User: The target is an AraC family transcriptional regulator from Bacillota. Where does this 79-residue minibinder sit on it?

Target sequence: MEIVRVVELPRCSMVSSGCSTEQDPFTEDGLLMRFDRWWSAVDAERQDKFFPRDFMWFDRERNGLVWYYAASPMPATTEGFEIIDFPGGMYAAAVARDGDDEDGNRVRKTIADWIVDSGSLEFDPSRGHSELFHVITSTAAAEALGYSQLEILVPVRPRL

Starting binder: SEKEEIVDFMRSLLYARAEKNGLDDPEEVEEYVEKFKKLVEEEWDDEDDDSDVLVIPLPSPEGLGVTIFFIFKEPKKKK

The two are predicted to dock like this:
């Protein structure tokens, strides 16, 4: 049983990869892999130990993936990657198996149904993304578990 | 119990995040988990509040701000 949680994330600065429209978004030396190499080098100095370090989302208007890194602290240089003002806010969140489209779709439906059933929350279209997702499982944990876990977060707001 | 299940899930999530974020001190993770557990226990049993939603603010030390967890209790049985 997936547990749907509601979390409010703080407003903060994040670093954005920009939108990758490459046919293979993780191609070597592509935008997202250059972004990954940059923040992986910065990440050794990260001070916030419990806020998620990164999120991805699909930008349907630009037809591509966007990757955010939540630097803590913000480094002196982001090597040309844009610093964005992440608005924060409330999300309804649950966990799916990473790389399993059927499970991902089931969990998204579960979140959507949960929001309706709450009676007090609704999808918030003003946040600029339909959902955020990120892998929460380390490589070592994934080897032990036999799969990786993906947290899916859907922006919500109180119903008026 | 529902309270224990929520705390156990959050422990699992916080350990996964800490490991992914490179935290190698399990005592620090346990301290953070214990703060969450204590807040859940205090708010769960608060008889002054009949709300079916717990609001658990967890500040991130030296971090990006306060993450607020909203825990929706399952309806037990009609009163």
């Amino acid at each position: 049983m997936e547990i749907v949680r509601v979390v409010e994330l703080p407003r903060c600065s994040m670093v954005s990869s920009g939108c990758s429209t490459e046919q293979d978004p993780f191609t070597e030396d592509g935008l997202l892999m250059r972004f990954d190499r940059w923040w992986s080098a910065v990440d050794a100095e990260r001070q916030d130990k419990f806020f998620p370090r990164d999120f991805m989302w699909f930008d349907r208007e630009r037809n591509g993936l966007v990757w955010y890194y939540a630097a803590s602290p913000m480094p002196a240089t982001t090597e040309g990657f844009e610093i964005i003002d992440f608005p924060g806010g409330m999300y309804a969140a649950a966990v799916a198996r990473d790389g399993d489209d059927e499970d991902g779709n089931r969990v998204r439906k579960t979140i959507a149904d949960w929001i309706v059933d709450s009676g007090s929350l609704e999808f918030d279209p003003s946040r600029g993304h339909s959902e955020l997702f990120h892998v929460i499982t380390s490589t070592a944990a994934a080897e032990a578990l036999g799969y990786s876990q993906l947290e899916i977060l859907v922006p919500v707001r109180p119903r008026l | 119990s529902e309270k224990e299940e929520i705390v156990d899930f959050m422990r699992s999530l916080l350990y996964a995040r800490a490991e992914k974020n490179g935290l190698d001190d399990p005592e620090e993770v346990e301290e953070y988990v214990e703060k969450f557990k204590k807040l859940v226990e205090e708010e769960w049993d608060d008889e002054d509040d009949d709300s079916d939603v717990l609001v658990i603010p967890l500040p991130s030390p030296e971090g990006l701000g306060v993450t607020i967890f909203f825990i929706f209790k399952e309806p037990k049985k009609k009163k």

Reply: The site includes the target's strand from R5 to E8, its loop from R46 to R53, and a patch around I136. The binder pairs a strand with the first and sets its helices against the others. All structures and binding outcomes here are computational estimates, with nothing measured. Each variant mutates the template, meaning the best binder so far.

User: What does T67->S + I68->F + F70->Y do?

Reply: It is predicted to weaken binding. In the template, binder I68 and F70 form backbone hydrogen bonds with target E8 and V6, while T67 makes little contact. The variant has no reliable pose, so the cause is unclear.

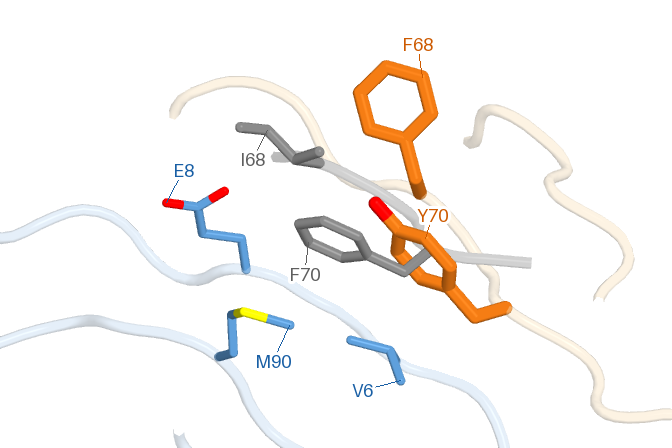
F70->Y and I68->F near target V6, E8 and M90, with old side chains gray, new ones orange and target residues blue. The close-ups each come from a single predicted structure, whose polar contacts are dashed; the description keeps to bonds found in a majority of the models.

User: And L14->F + P61->E + F69->Y?

Reply: This is expected to enhance affinity and becomes the template. The mutated positions keep similar contacts, but binder M10, L13 and R17 gain packing against target R5, I136 and F51, respectively. The benefit may be indirect, and no single mutation can be credited.

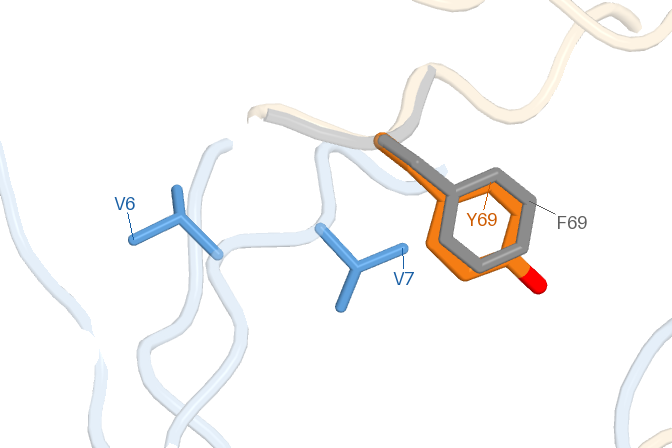
F69->Y beside target V6 and V7.

User: What about M10->W + V29->F + L64->K?

Reply: It is predicted to impair binding. Packing loosens between binder position 10 and target R5, 29 and target F50, and 64 and target D48, F51 and S72. Binder R17 also loses its salt bridge to target E151.

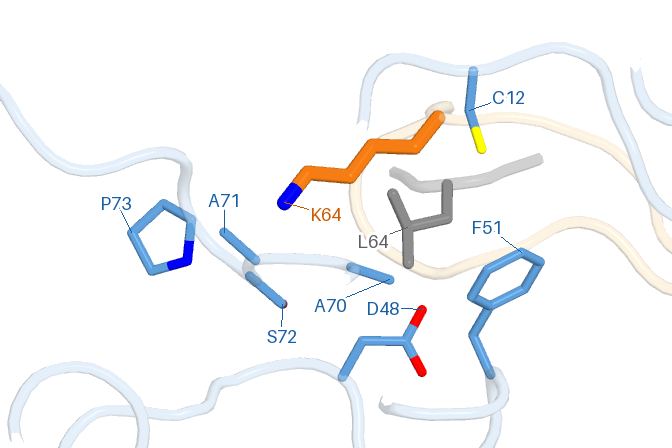
L64->K near target D48, F51 and S72.

User: F9->S + E62->Y + I68->A?

Reply: These are expected to reduce affinity sharply, leaving no dependable pose. Shrinking binder F9 and I68 plausibly removes packing against target I3, R5, V95 and E8, though replacing binder E62, which rests on target Q47, may contribute.

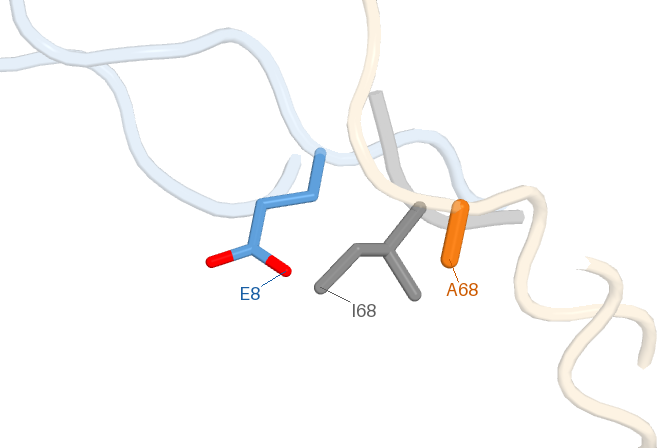
I68->A beside target E8.

User: How does L23->Y + F70->Y fare?

Reply: It is predicted to weaken binding greatly. Binder L23 normally lies against target K49 and F50, and binder F70 against target V6 and M90. The variant cannot be placed confidently, and either tyrosine could be responsible.

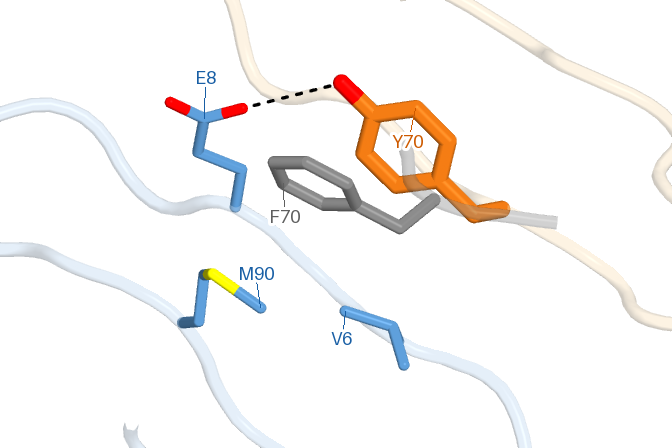
F70->Y near target V6, E8 and M90.

User: Y32->L alone?

Reply: That is predicted to impair binding severely. Y32, on the binder's second helix, packs against target F50. Leucine may lack the ring's reach, although there is no reliable pose to confirm this.

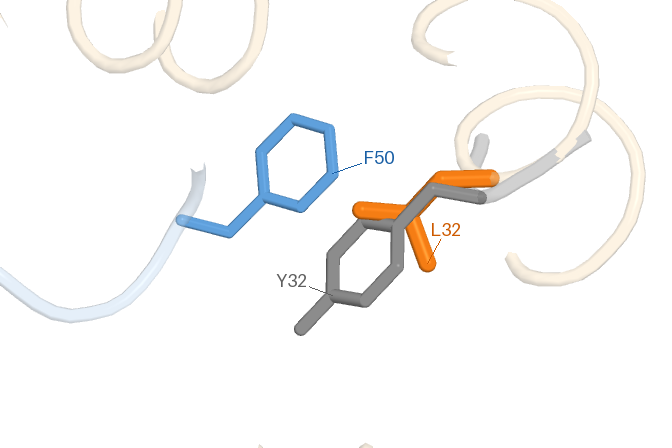
Y32->L beside target F50.

User: L23->N + T67->Y?

Reply: The pair is expected to reduce affinity greatly, and its placement is uncertain. Asparagine may sacrifice leucine's nonpolar contact with target K49 and F50, while tyrosine may crowd the target strand that binder T67 only grazes.

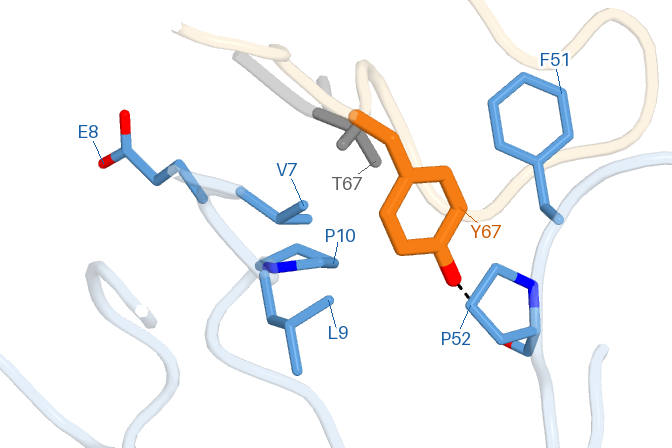
T67->Y near target E8, P10 and F51.

User: What about L23->Y by itself?

Reply: It is predicted to weaken binding greatly, again without a trustworthy pose. This mutation could therefore account for the result of L23->Y + F70->Y. The space beside target K49 and F50 seems to suit a compact hydrophobic side chain.

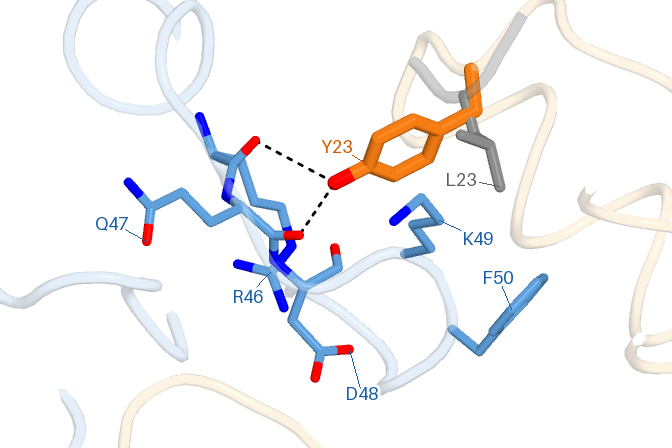
L23->Y beside target K49 and F50.

User: K20->S + V66->M?

Reply: Predicted binding is about unchanged, so the template stays. Binder S20 keeps the backbone hydrogen bond to target R53 but loses lysine's packing on target R53, V135 and I136. Binder M66, like valine, makes only glancing contact. Either the lost packing matters little here or methionine compensates.

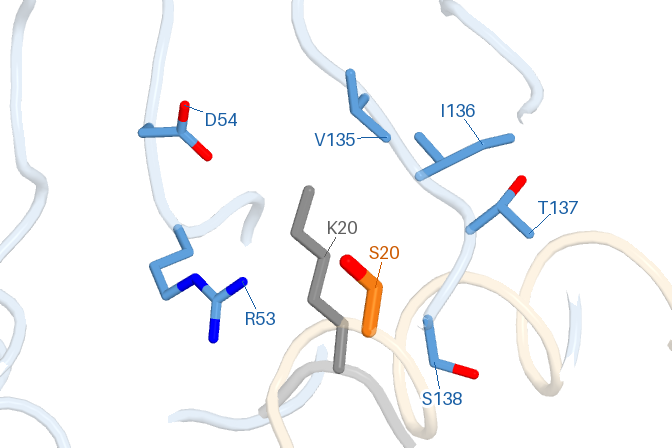
K20->S near target R53, V135 and I136.

User: What happens with S60->L + E62->D?

Reply: It is predicted to strengthen binding, and both mutations carry forward. Binder position 60 trades a hydrogen bond to target D48 for packing against D48 and F51, while position 62 leaves target Q47. The pose shifts, bringing binder F14 onto target F50. Added nonpolar contact is a plausible explanation.

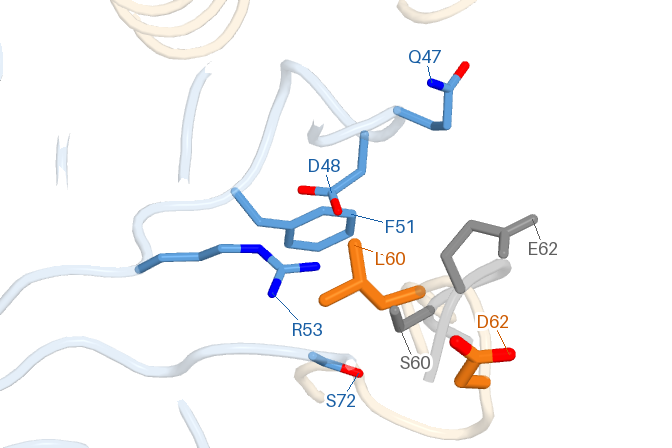
E62->D and S60->L near target Q47, D48, F51 and S72.

User: N21->F + E28->V?

Reply: This is expected to reduce affinity sharply. Binder F21 reaches target W39 and D43 but gives up asparagine's hydrogen bonds with target K49. Binder position 28 loses a marginal contact, and L23 stops packing on target F50. The new contacts apparently cannot replace the hold on this loop.

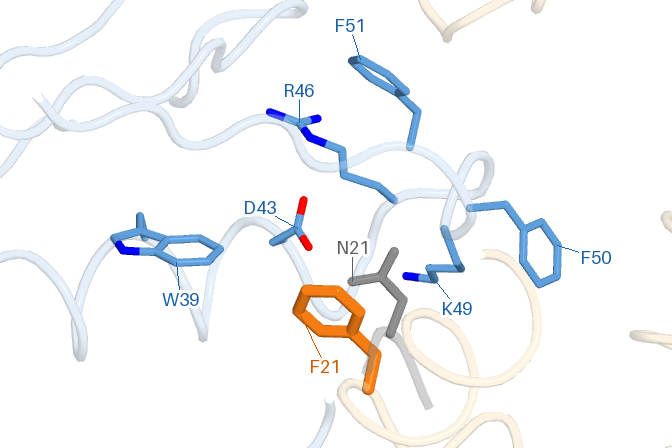
N21->F near target W39, D43 and K49.

User: And N21->F + L64->I?

Reply: It is predicted to impair binding severely, with no credible pose. Replacing binder L64, now against target P10, may matter, but the shared N21->F points toward the lost hydrogen bonds with target K49.

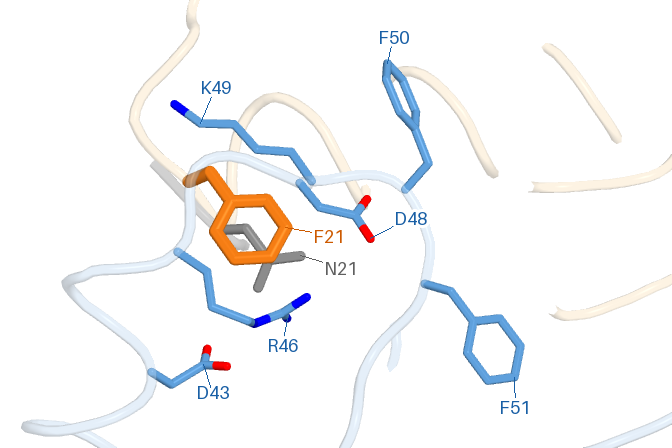
N21->F near target R46, K49 and F50.

User: Y69->R?

Reply: It is predicted to weaken binding. In the shifted template, binder Y69 pairs with the backbone of target V6 and hydrogen bonds to target E8. Arginine keeps the pairing and forms a salt bridge with E8, yet the aromatic ring seems to suit this surface better than a complementary charge.

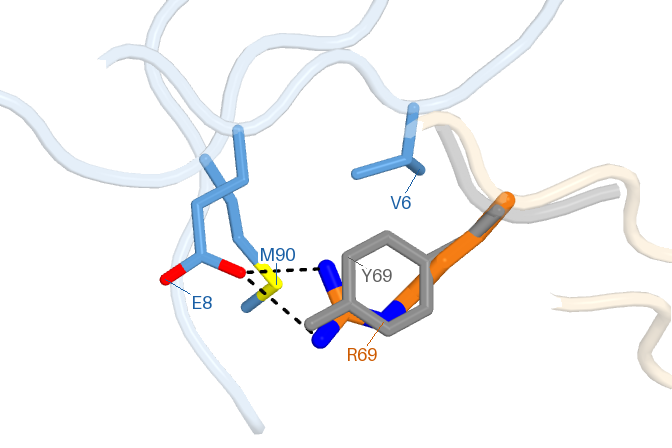
Y69->R beside target V6, E8 and M90.

User: P59->K + L64->H?

Reply: Affinity is expected to stay much the same, and neither mutation is kept. Binder position 59 has no persistent target contact either way, and histidine rests on target P10 as leucine does.

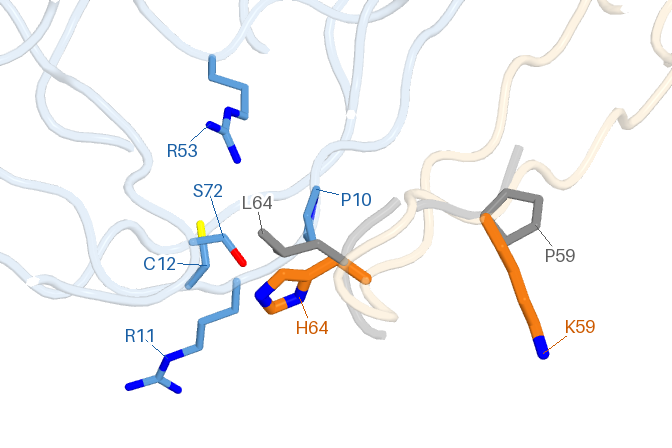
L64->H and P59->K with target P10, R53 and S72.

User: What does K3->L do?

Reply: It is predicted to improve binding and joins the template. Neither side chain, early in the binder's first helix, steadily touches the target. Binder I68 gains packing on target F51, but the contacts offer no direct explanation.

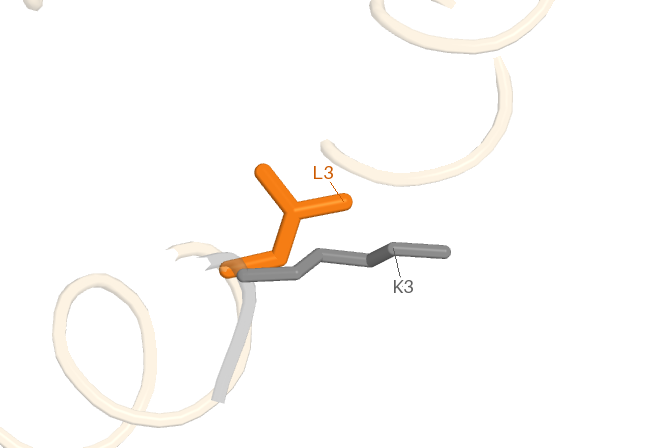
K3->L, with no target residue close enough to draw.

User: F9->L + A18->L + T67->Q?

Reply: Together they are expected to reduce affinity greatly, and the pose is unresolved. Binder F9 covers target M1, I3, R5 and V95, binder A18 meets target F50, and binder T67 pairs with target E8. Lost coverage or crowding could be responsible.

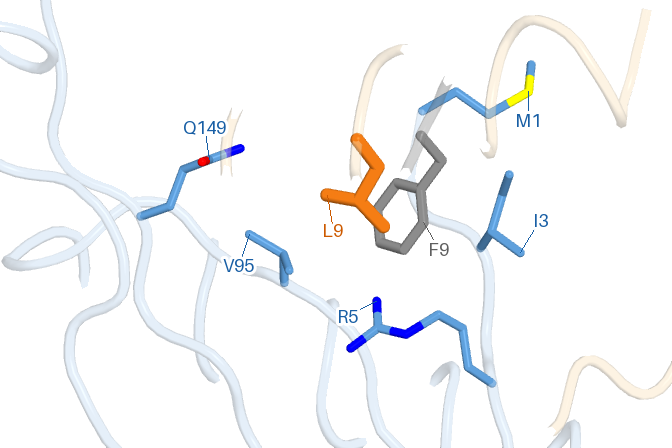
F9->L near target M1, I3, R5 and V95.

User: R17->Y + E19->F?

Reply: This is predicted to strengthen binding and becomes the template. Binder R17 forms a salt bridge with target E151 but sits near the positive target R5. Tyrosine hydrogen bonds to both and extends its packing to target F51 and I136. Binder F19 loses glutamate's hydrogen bond to target S138. Tyrosine looks the likelier contributor, though no variant isolates it.

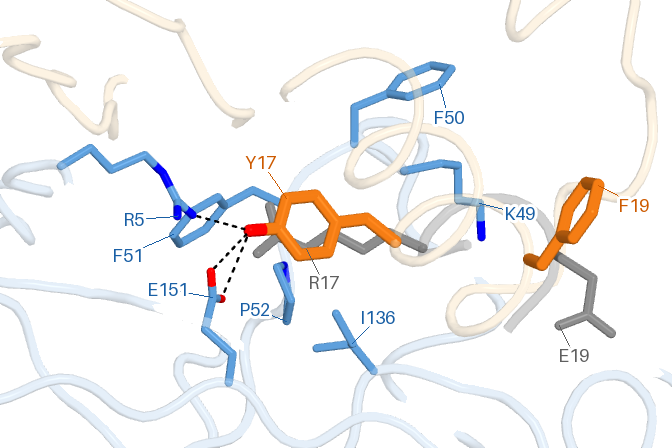
R17->Y and E19->F with target R5, F50, I136 and E151.

User: E61->I?

Reply: It is predicted to impair binding. Isoleucine still packs against target Q47 and D48 but loses glutamate's hydrogen bonds to their backbone. Those bonds appear to outweigh any repulsion from target D48.

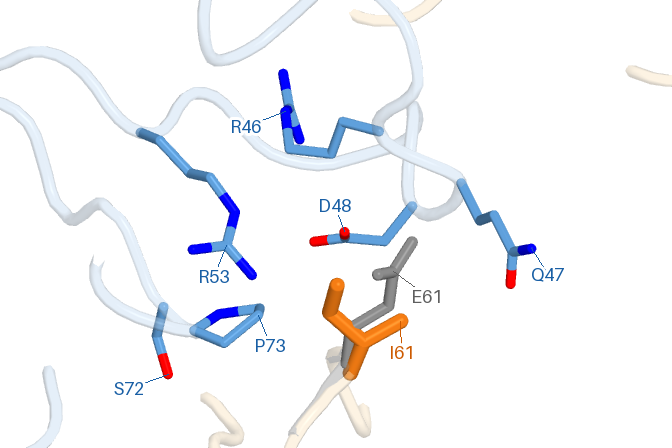
E61->I beside target R46, Q47 and D48.

User: And F14->L?

Reply: It is expected to reduce affinity sharply. Binder F14 packs against target F50, which leucine only brushes. Restoring the starting residue suggests that this pose depends on the larger ring.

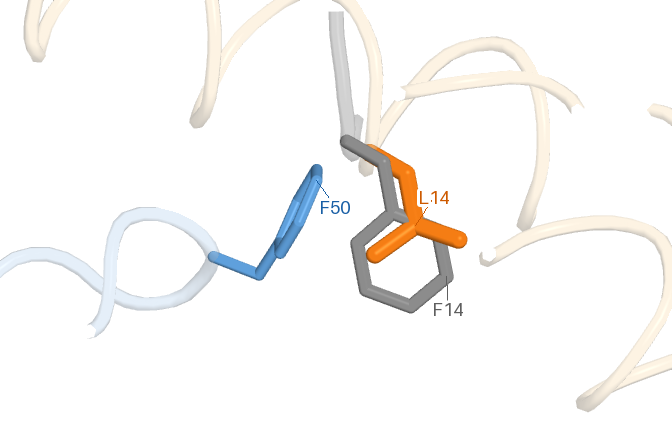
F14->L beside target F50.

User: Which design is best overall?

Reply: The template carrying K3->L + L14->F + R17->Y + E19->F + S60->L + P61->E + E62->D + F69->Y. It is predicted to bind far better than the start, with a confidently modelled interface.

Final binder: SELEEIVDFMRSLFYAYAFKNGLDDPEEVEEYVEKFKKLVEEEWDDEDDDSDVLVIPLPLEDGLGVTIYFIFKEPKKKK

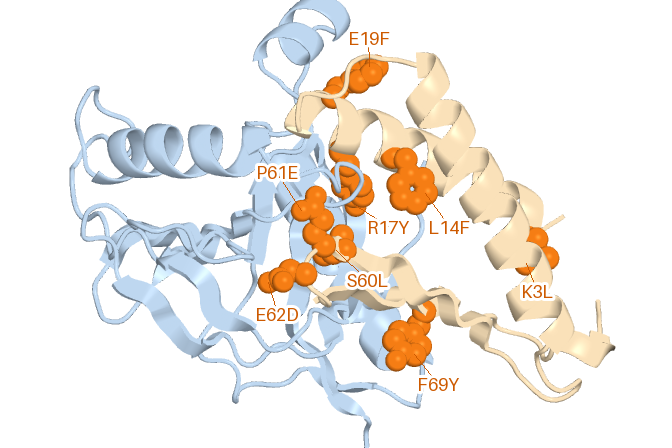
The final complex, with the target pale blue, the binder pale orange and side chains that differ from the start as orange spheres.

User: What does this target want from a binder?

Reply: The predictions favor a close hydrophobic fit around target F50, with aromatic rings at binder positions 14 and 32 and leucine at 23, each supported by a single mutation. Binder Y17, A18 and V29 complete that enclosure, while F9 and L60 add packing elsewhere, though their individual contributions are less certain.

They also favor polar side chains that hydrogen bond to the target loop's backbone, namely binder E61 and probably N21. A neutral hydrogen bonding ring at binder 17 appears to suit the oppositely charged target R5 and E151. The binder's strand should pair with target V6 and E8, with tyrosine preferred over arginine at 69.

The predictions argue against shrinking the rings around target F50, placing tyrosine at binder 23, or trading hydrogen bonds to the target loop for hydrophobic bulk.